# Substitutions in a nanobody against Protein yippee-like

Target, Protein yippee-like from Bilateria (possibly one domain): TPIIYLPRSHRTYSCVHCRAHLARHEELISKSFQGSHGRAYLFNSVVNVGCGPAEQRLLLTGLHSVADIFCQSCKTTLGWKYEQAFESSQKYKEGKFIIEMSHMVKENGWD

Starting nanobody: EVQLVESGGGVVQPGGSLRLSCVASRISVSILIIAWYRQTPGNQRDWLATIADTGSTYYADSVKGRFTVSRDNAKNTVYLQMNSLRPEDTALYYCRDDTRGYWGQGTLVTVSS

The predicted pose of the binder on its target:
């Protein structure tokens, strides 16, 4: 799958290891999530990520089906994608992506 | 831990409006995901609306177009504006820190003639 490049005029996040573009800041939903190694960001959409198999996990907010995600370019682990939420209050997360802060860097457009 | 206190409930006629407040303390509301719920006796709490820390909002179908969630960071408060109220909106209304599962005490809304 071809690597997608995000517009340089937008605030963006990139893979910490290979600098592949991952997401635009305008797609950010929340900075208030937790991953395995610290804080994580929830995005409406991302680019250049691959998904592993979906697995059920019982999170603090209830049962979810999630798939781990990784950088398509360098294969480093990034976070997870919410495939299904079983509580109505959590359904806004379906199809959305968590990237852990330790796996990304801010790039273009931040100043 | 966050503390949440709801207020603004009361009695209103059908078709009326109310604005509920959810005041947070011990942590800034600007880094919280806050959701509104309501509960009638004998039933589970129903999710109504969520505001994410970025300001993105999400609504249950039953209240879209009538309810609006918003936030005032300076007052550390999240609001639920409820318009076109109906008798079936009568319930105890709660705000919740959706990330950590902490609930407020609730504020009662009664919609009747």
């Amino acid at each position: 799958t071809p690597i997608i490049y995000l517009p340089r005029s937008h605030r963006t996040y990139s893979c910490v290891h290979c600098r592949a573009h991952l997401a635009r800041h305008e797609e950010l939903i929340s900075k208030s999530f937790q991953g395995s190694h610290g804080r994580a960001y929830l995005f409406n959409s991302v680019v250049n990520v691959g998904c592993g198999p979906a697995e059920q996990r019982l999170l603090l907010t209830g049962l979810h089906s999630v798939a781990d995600i990784f950088c398509q370019s360098c294969k480093t682990t990034l976070g997870w994608k919410y495939e299904q939420a079983f509580e109505s209050s959590q359904k806004y997360k379906e199809g959305k992506f968590i990237i852990e802060m330790s796996h990304m860097v801010k790039e273009n457009g931040w100043d | 831990e966050v503390q949440l206190v709801e207020s603004g409930g009361g009695v209103v006629q059908p078709g009326g409006s109310l604005r509920l407040s959810c005041v947070a303390s011990r942590i800034s509301v600007s880094i919280l995901i806050i959701a509104w719920y309501r509960q009638t006796p004998g039933n589970q709490r129903d999710w109504l609306a969520t505001i994410a820390d970025t300001g993105s909002t999400y609504y249950a179908d039953s209240v879209k177009g009538r309810f609006t969630v918003s936030r005032d960071n300076a007052k550390n408060t999240v609001y639920l504006q409820m318009n076109s109220l109906r008798p079936e909106d009568t319930a105890l209304y709660y705000c919740r820190d959706d990330t950590r599962g902490y609930w407020g005490q609730g504020t009662l809304v009664t919609v009747s003639s």

The site is mostly loop, covering target L28 to Q34, L60 and T61, with strand residue R39 and helical S88, S89, Q90 and Y92. Numbering is sequential along each chain and follows no antibody scheme. All structures and binding outcomes here are computed predictions, not measurements.

## I31Y/Y58K

I31Y/Y58K makes the nanobody far less likely to bind than the starting design, by the model. Originally, CDR1 residue I31 forms a backbone hydrogen bond to target S32, and CDR2 residue Y58 rests against target I29 and Y92. The variant has no reliable pose. Trading a ring for a charge may spoil that packing, but either substitution could be responsible.

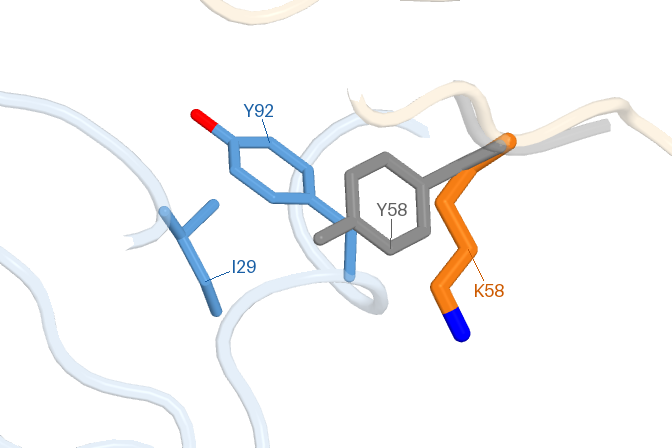
Y58K near target I29 and Y92, with the old side chain gray, the new one orange and target residues blue. Dashes in these pictures mark polar contacts in a single prediction; a bond that most other predictions lack is treated as absent in the text.

## D98Q

D98Q brings a large predicted loss. In CDR3, D98 hydrogen-bonds to target Q90, whereas the glutamine variant cannot be placed with confidence. The starting interface may depend on this short, charged side chain.

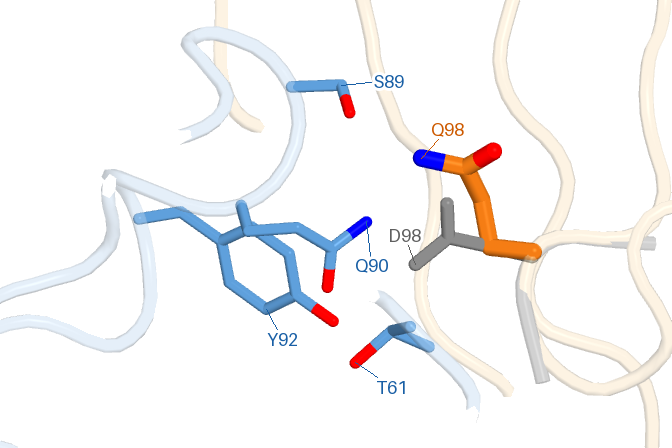
D98Q near target T61, S89, Q90 and Y92.

## L32V

L32V scores above the starting design and becomes the best design so far. Leucine and valine at this CDR1 position both only graze target S32, so the contacts do not explain the gain. The smaller, β-branched valine might favor a useful loop shape.

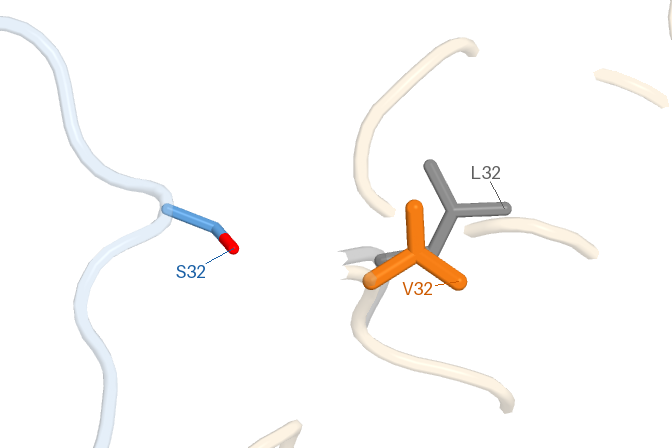
L32V beside target S32.

## A52R/Y58F

A52R/Y58F is expected to be a much weaker binder than the best design so far. In CDR2, A52 lies against target I29 and Y58 against I29 and Y92; afterwards, no dependable pose emerges. A long, charged arginine plausibly suits this nonpolar patch poorly, although Y58 loses its hydroxyl too.

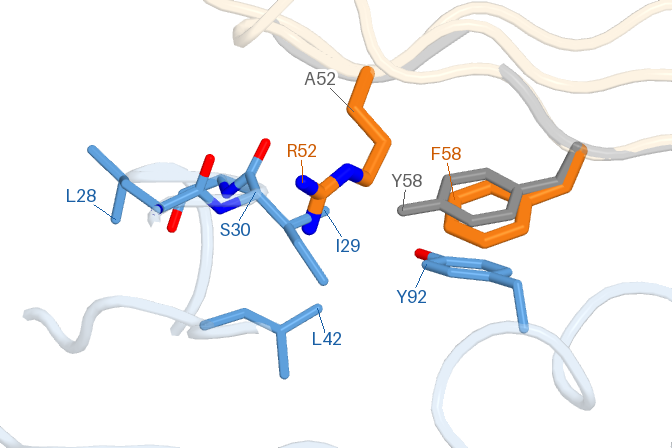
A52R/Y58F laid onto the earlier design's pose, with target L28, I29, S30, L42 and Y92.

## D53I/T99S

D53I/T99S scores far below the best design so far. CDR2 residue D53 packs against target S30 and hydrogen-bonds to S30, S32 and the K31 backbone, while CDR3 residue T99 only brushes S32. The variant's pose is uncertain. Isoleucine's side chain cannot hydrogen-bond, making it the likelier cause.

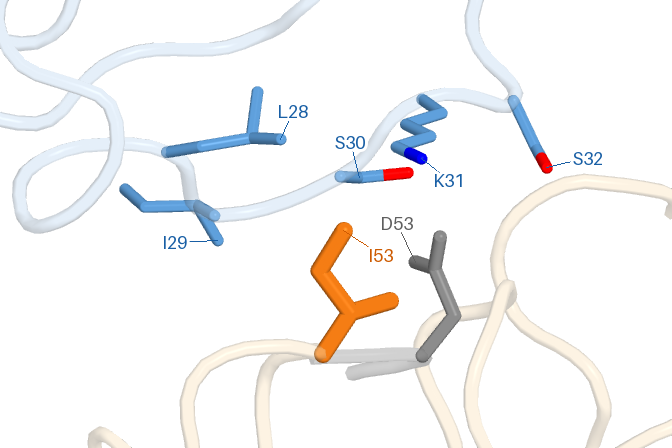
D53I near target L28, I29, S30, K31 and S32.

## D53T/T99Q

With D53T/T99Q, the predicted loss is also large, and the model settles on no pose. Threonine is polar, but its hydroxyl probably cannot reproduce the carboxylate's bonds to target S30, K31 and S32. A contribution from T99Q cannot be excluded.

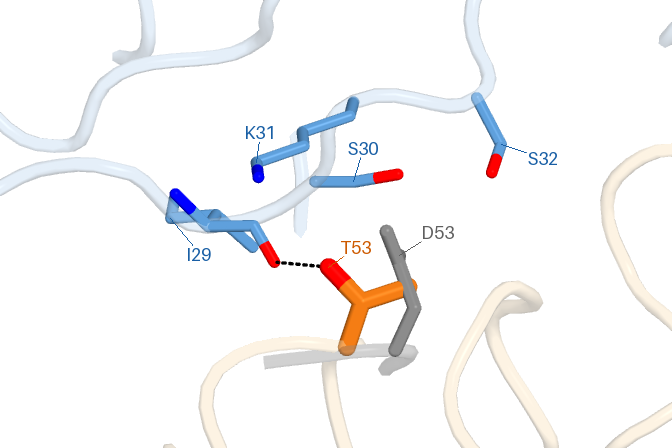
D53T near target I29, S30, K31 and S32.

## A52L/S56Y

A52L/S56Y is expected to be a stronger binder, and joins L32V in the best design so far. Where A52 met target I29, L52 reaches target Y92. Y56 packs against I29, which S56 hardly reached.

Binder I33 and D53 also gain packing against target S32, while T54 leaves target L28 and Y58 leaves I29. The larger side chains seem to cover the nonpolar patch better, though their shares of the gain cannot be separated.

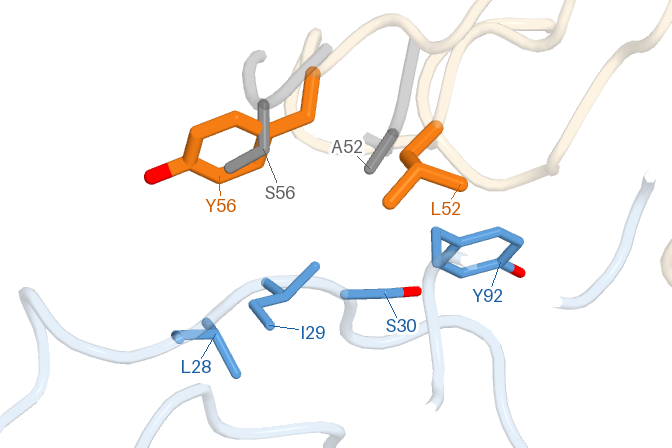
A52L/S56Y near target L28, I29, S30 and Y92.

## D53L/T54S

D53L/T54S is much less likely to bind, by the model, and yields no trustworthy pose. Leucine approximates aspartate's shape but cannot supply its hydrogen bonds to the target loop. Serine also lacks the methyl group of T54, a residue that packs against target I29 and hydrogen-bonds to its backbone. Both may matter.

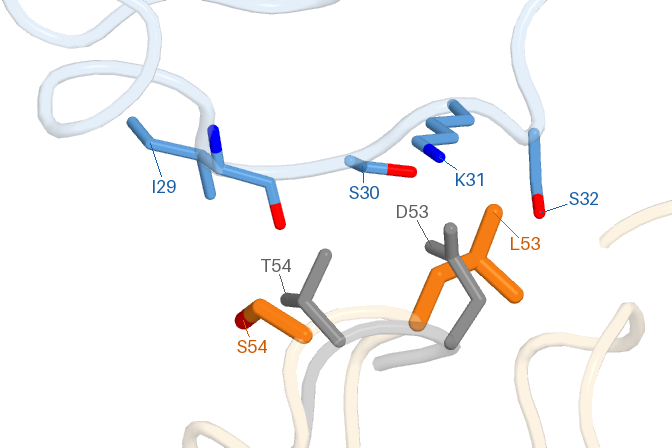
D53L/T54S laid onto the earlier design's pose, with target I29, S30, K31 and S32.

## D98Q

D98Q, now made in the design carrying V32, L52 and Y56, leaves predicted binding about unchanged and is not kept. Here D98 only skims target T61 and Q90, and Q98 skims those and S89. With no hydrogen bond to lose, and perhaps more support from CDR2, a previously costly substitution is tolerated.

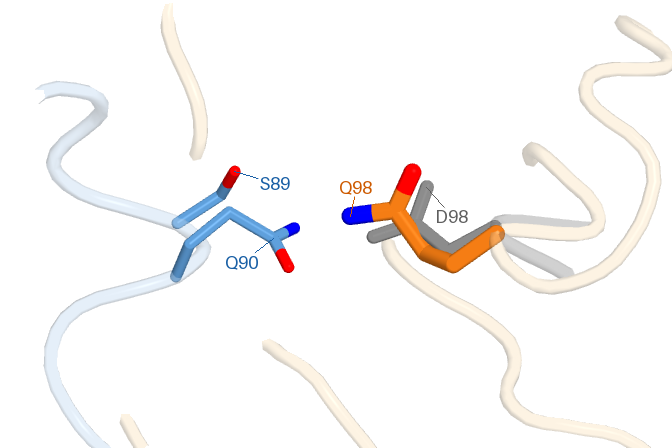
D98Q near target S89 and Q90.

## T54K/Y56N

T54K/Y56N scores below the best design so far. K54 lies against target L28 and I29 but lacks threonine's hydrogen bond to the I29 backbone. N56 scarcely reaches I29, which tyrosine covered, and binder D53 stops packing against target S32. The loss probably reflects a looser hold on this loop.

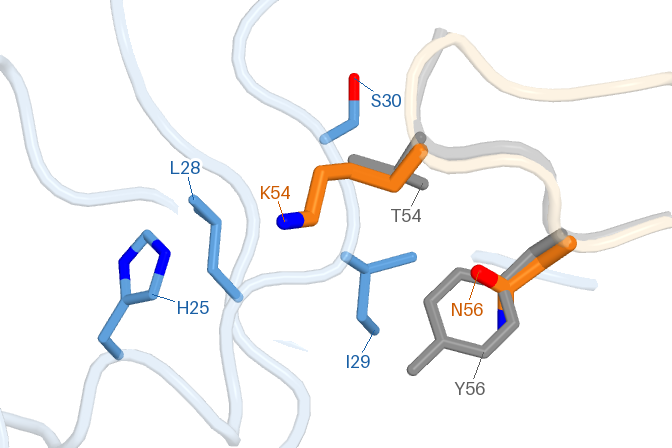
T54K/Y56N near target H25, L28, I29 and S30.

## Y58F

Y58F makes little predicted difference, so tyrosine stays. Either ring packs against target Y92, suggesting that the hydroxyl is dispensable. This also points toward arginine as the problem in A52R/Y58F, although that variant had a different background.

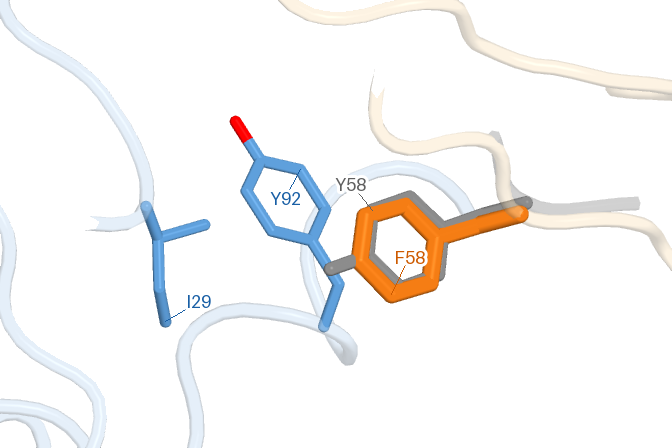
Y58F near target I29 and Y92.

## D98E/T99S

D98E/T99S scores about level with the best design so far and is not adopted. The longer E98 hydrogen-bonds to target Q90, which D98 only grazes, and S99 skims target S32 and L60 as threonine does. An added hydrogen bond need not help, perhaps because it replaces bonds to water.

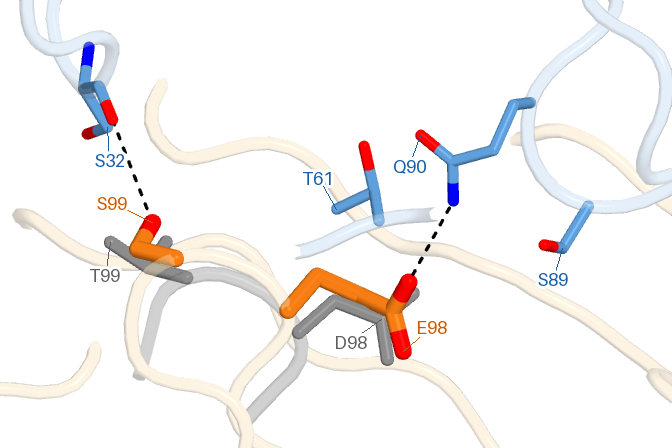
D98E/T99S near target S32, T61, S89 and Q90.

## Y56I/Y58F

For Y56I/Y58F, expected binding is essentially the same, and both tyrosines remain. I56 takes over the packing against target I29, and F58 preserves that against Y92. Position 56 appears to need nonpolar surface, whether aromatic or aliphatic.

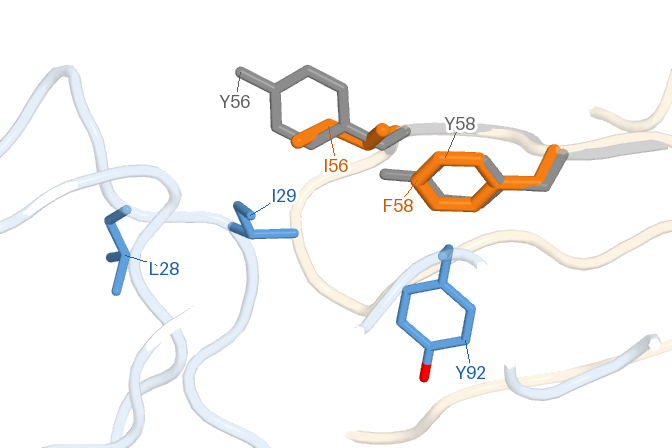
Y56I/Y58F near target L28, I29 and Y92.

## V29I/R100Y

V29I/R100Y gives a predicted gain and becomes the best design so far. Binder position 29, in CDR1, makes no lasting target contact with either side chain. In CDR3, R100 makes none either, but Y100 packs against target Q34.

Binder V32 gains a backbone hydrogen bond to target S32, T99 bonds to the S32 backbone, and D98 settles against target T61. The tyrosine ring may draw CDR3 onto the target, though V29I could help by shaping CDR1.

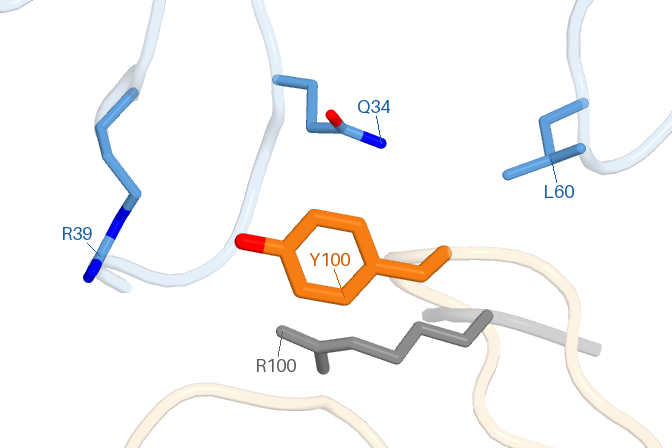
R100Y near target Q34, R39 and L60.

## V32L

The reversion V32L is roughly neutral in the prediction, and valine is retained. L32 only brushes target S32, losing the backbone hydrogen bond, while binder T99 gains packing against S32. These shifts may offset each other, and valine's earlier advantage seems to depend on its surroundings.

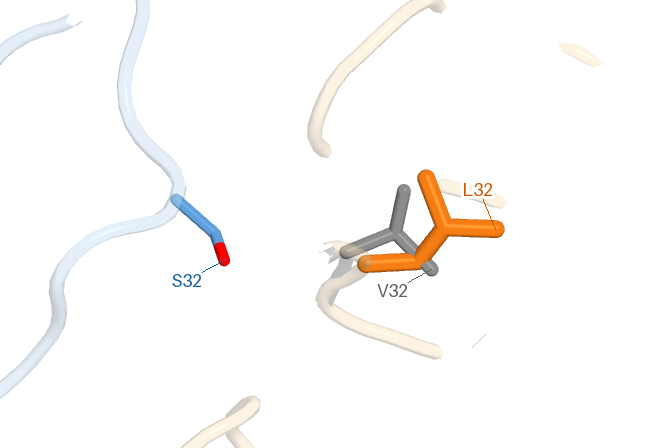
V32L beside target S32.

## V32L/D53S

V32L/D53S is expected to bind far more weakly, and its placement is unresolved. Since V32L alone changes little in this same design, D53S is the probable cause. Serine is shorter and uncharged, and presumably cannot bridge target S30, K31 and S32 as aspartate does.

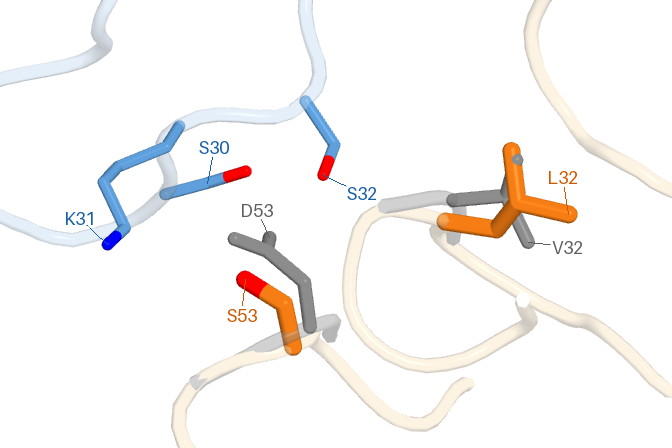
V32L/D53S laid onto the earlier design's pose, with target S30, K31 and S32.

## L52F/D98R

L52F/D98R falls far below the best design so far in the prediction. The pose shifts. F52 still meets target I29 and Y92, as L52 does, but R98 only skims target T61, Q90 and Y92, where D98 packed against T61.

Binder T54 and Y58 pick up target L28 and K91, respectively. However, V32 loses its backbone bond to target S32, I33 leaves target F33, and D53 no longer packs against S32. Extra bulk at either substituted position, or the charge reversal, may displace the nanobody.

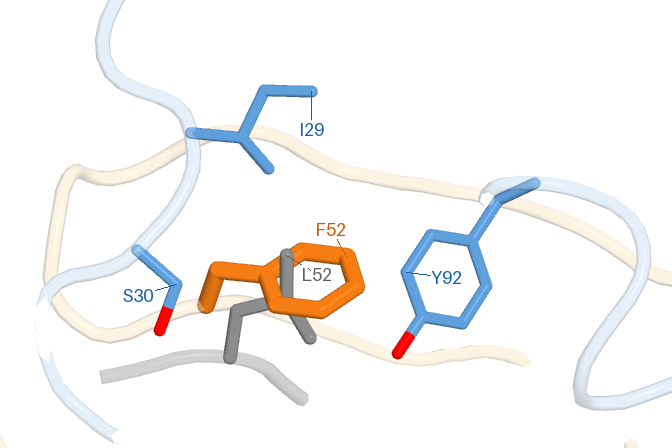
L52F near target I29, S30 and Y92.

## D53R/Y56M

D53R/Y56M causes a large predicted loss and leaves no credible pose. Methionine could plausibly replace Y56 against target I29, as isoleucine did. Arginine is more suspect, putting a long, positive hydrogen-bond donor where a compact acceptor meets target S30, K31 and S32.

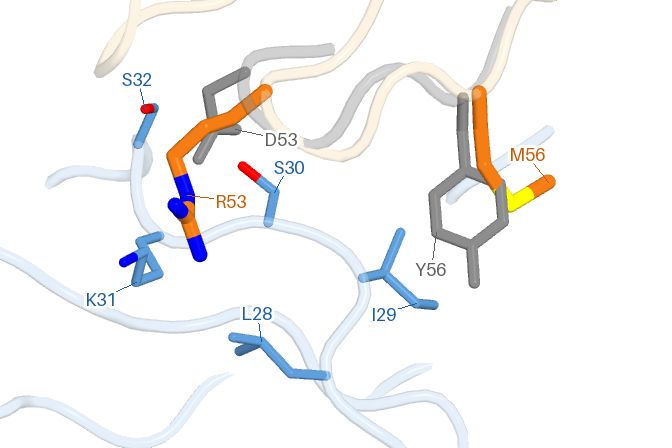
D53R/Y56M laid onto the earlier design's pose, with target L28, I29, S30, K31 and S32.

## D53Y/Y56K

By the model, D53Y/Y56K is far less likely to bind, with no convincing pose. Tyrosine is probably too bulky for aspartate's place in the target loop, while lysine brings charge beside nonpolar target I29. Either could contribute.

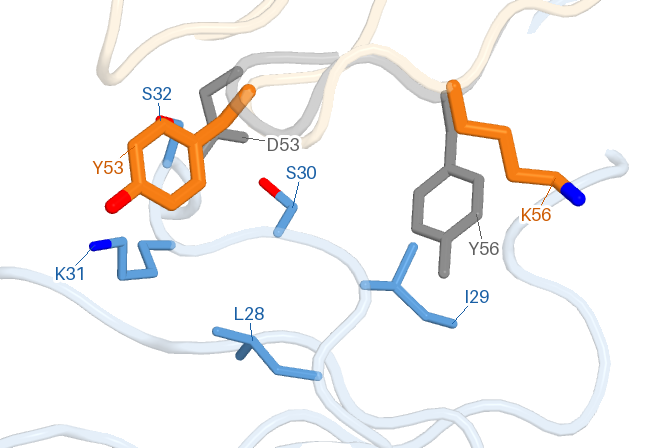
D53Y/Y56K laid onto the earlier design's pose, with target L28, I29, S30, K31 and S32.

## The final design

The best design overall carries V29I/L32V/A52L/S56Y/R100Y. It is expected to be a much stronger binder than the start, and its interface is predicted with confidence.

Final nanobody: EVQLVESGGGVVQPGGSLRLSCVASRISISIVIIAWYRQTPGNQRDWLATILDTGYTYYADSVKGRFTVSRDNAKNTVYLQMNSLRPEDTALYYCRDDTYGYWGQGTLVTVSS

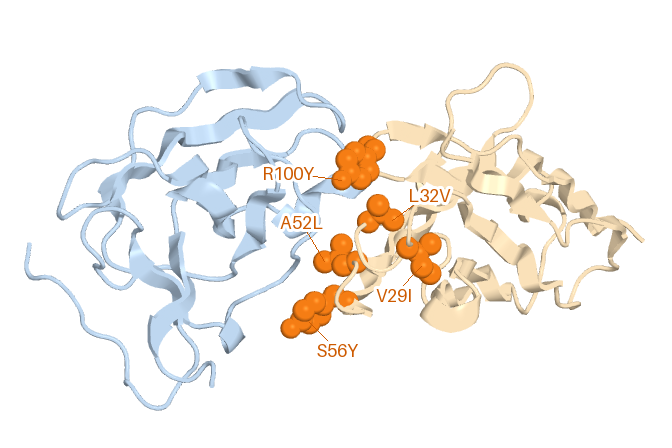
The final complex, with the target pale blue, the binder pale orange and side chains that differ from the start as orange spheres.

## What this target wants from a binder

The predictions favor aspartate at binder position 53, hydrogen-bonded to target S30, S32 and the K31 backbone. Every variant replacing it suffers a large predicted loss, although each carries another substitution. Beside it, T54 supplies a hydrogen bond to the target I29 backbone.

Target I29 and Y92 favor nonpolar cover: leucine at binder position 52, tyrosine or isoleucine at 56, and an aromatic ring at 58. CDR1 residues I31 and V32 make backbone bonds to target S32, and I33 packs against S32 and F33. Framework W47 rests against target S88 and S89, though neither it nor I33 is varied.

In CDR3, the favored design has Y100 and T99 against target Q34, T99 and R96 bonded to the target backbone at S32 and L60, respectively, and D98 against target T61. Position 98 accepts glutamine or glutamate in the design carrying V32, L52 and Y56.

The predictions argue against replacing D53 and, less certainly because the substitutions are paired, against arginine or phenylalanine at 52, lysine at 54, 56 or 58, asparagine at 56, and arginine at 98.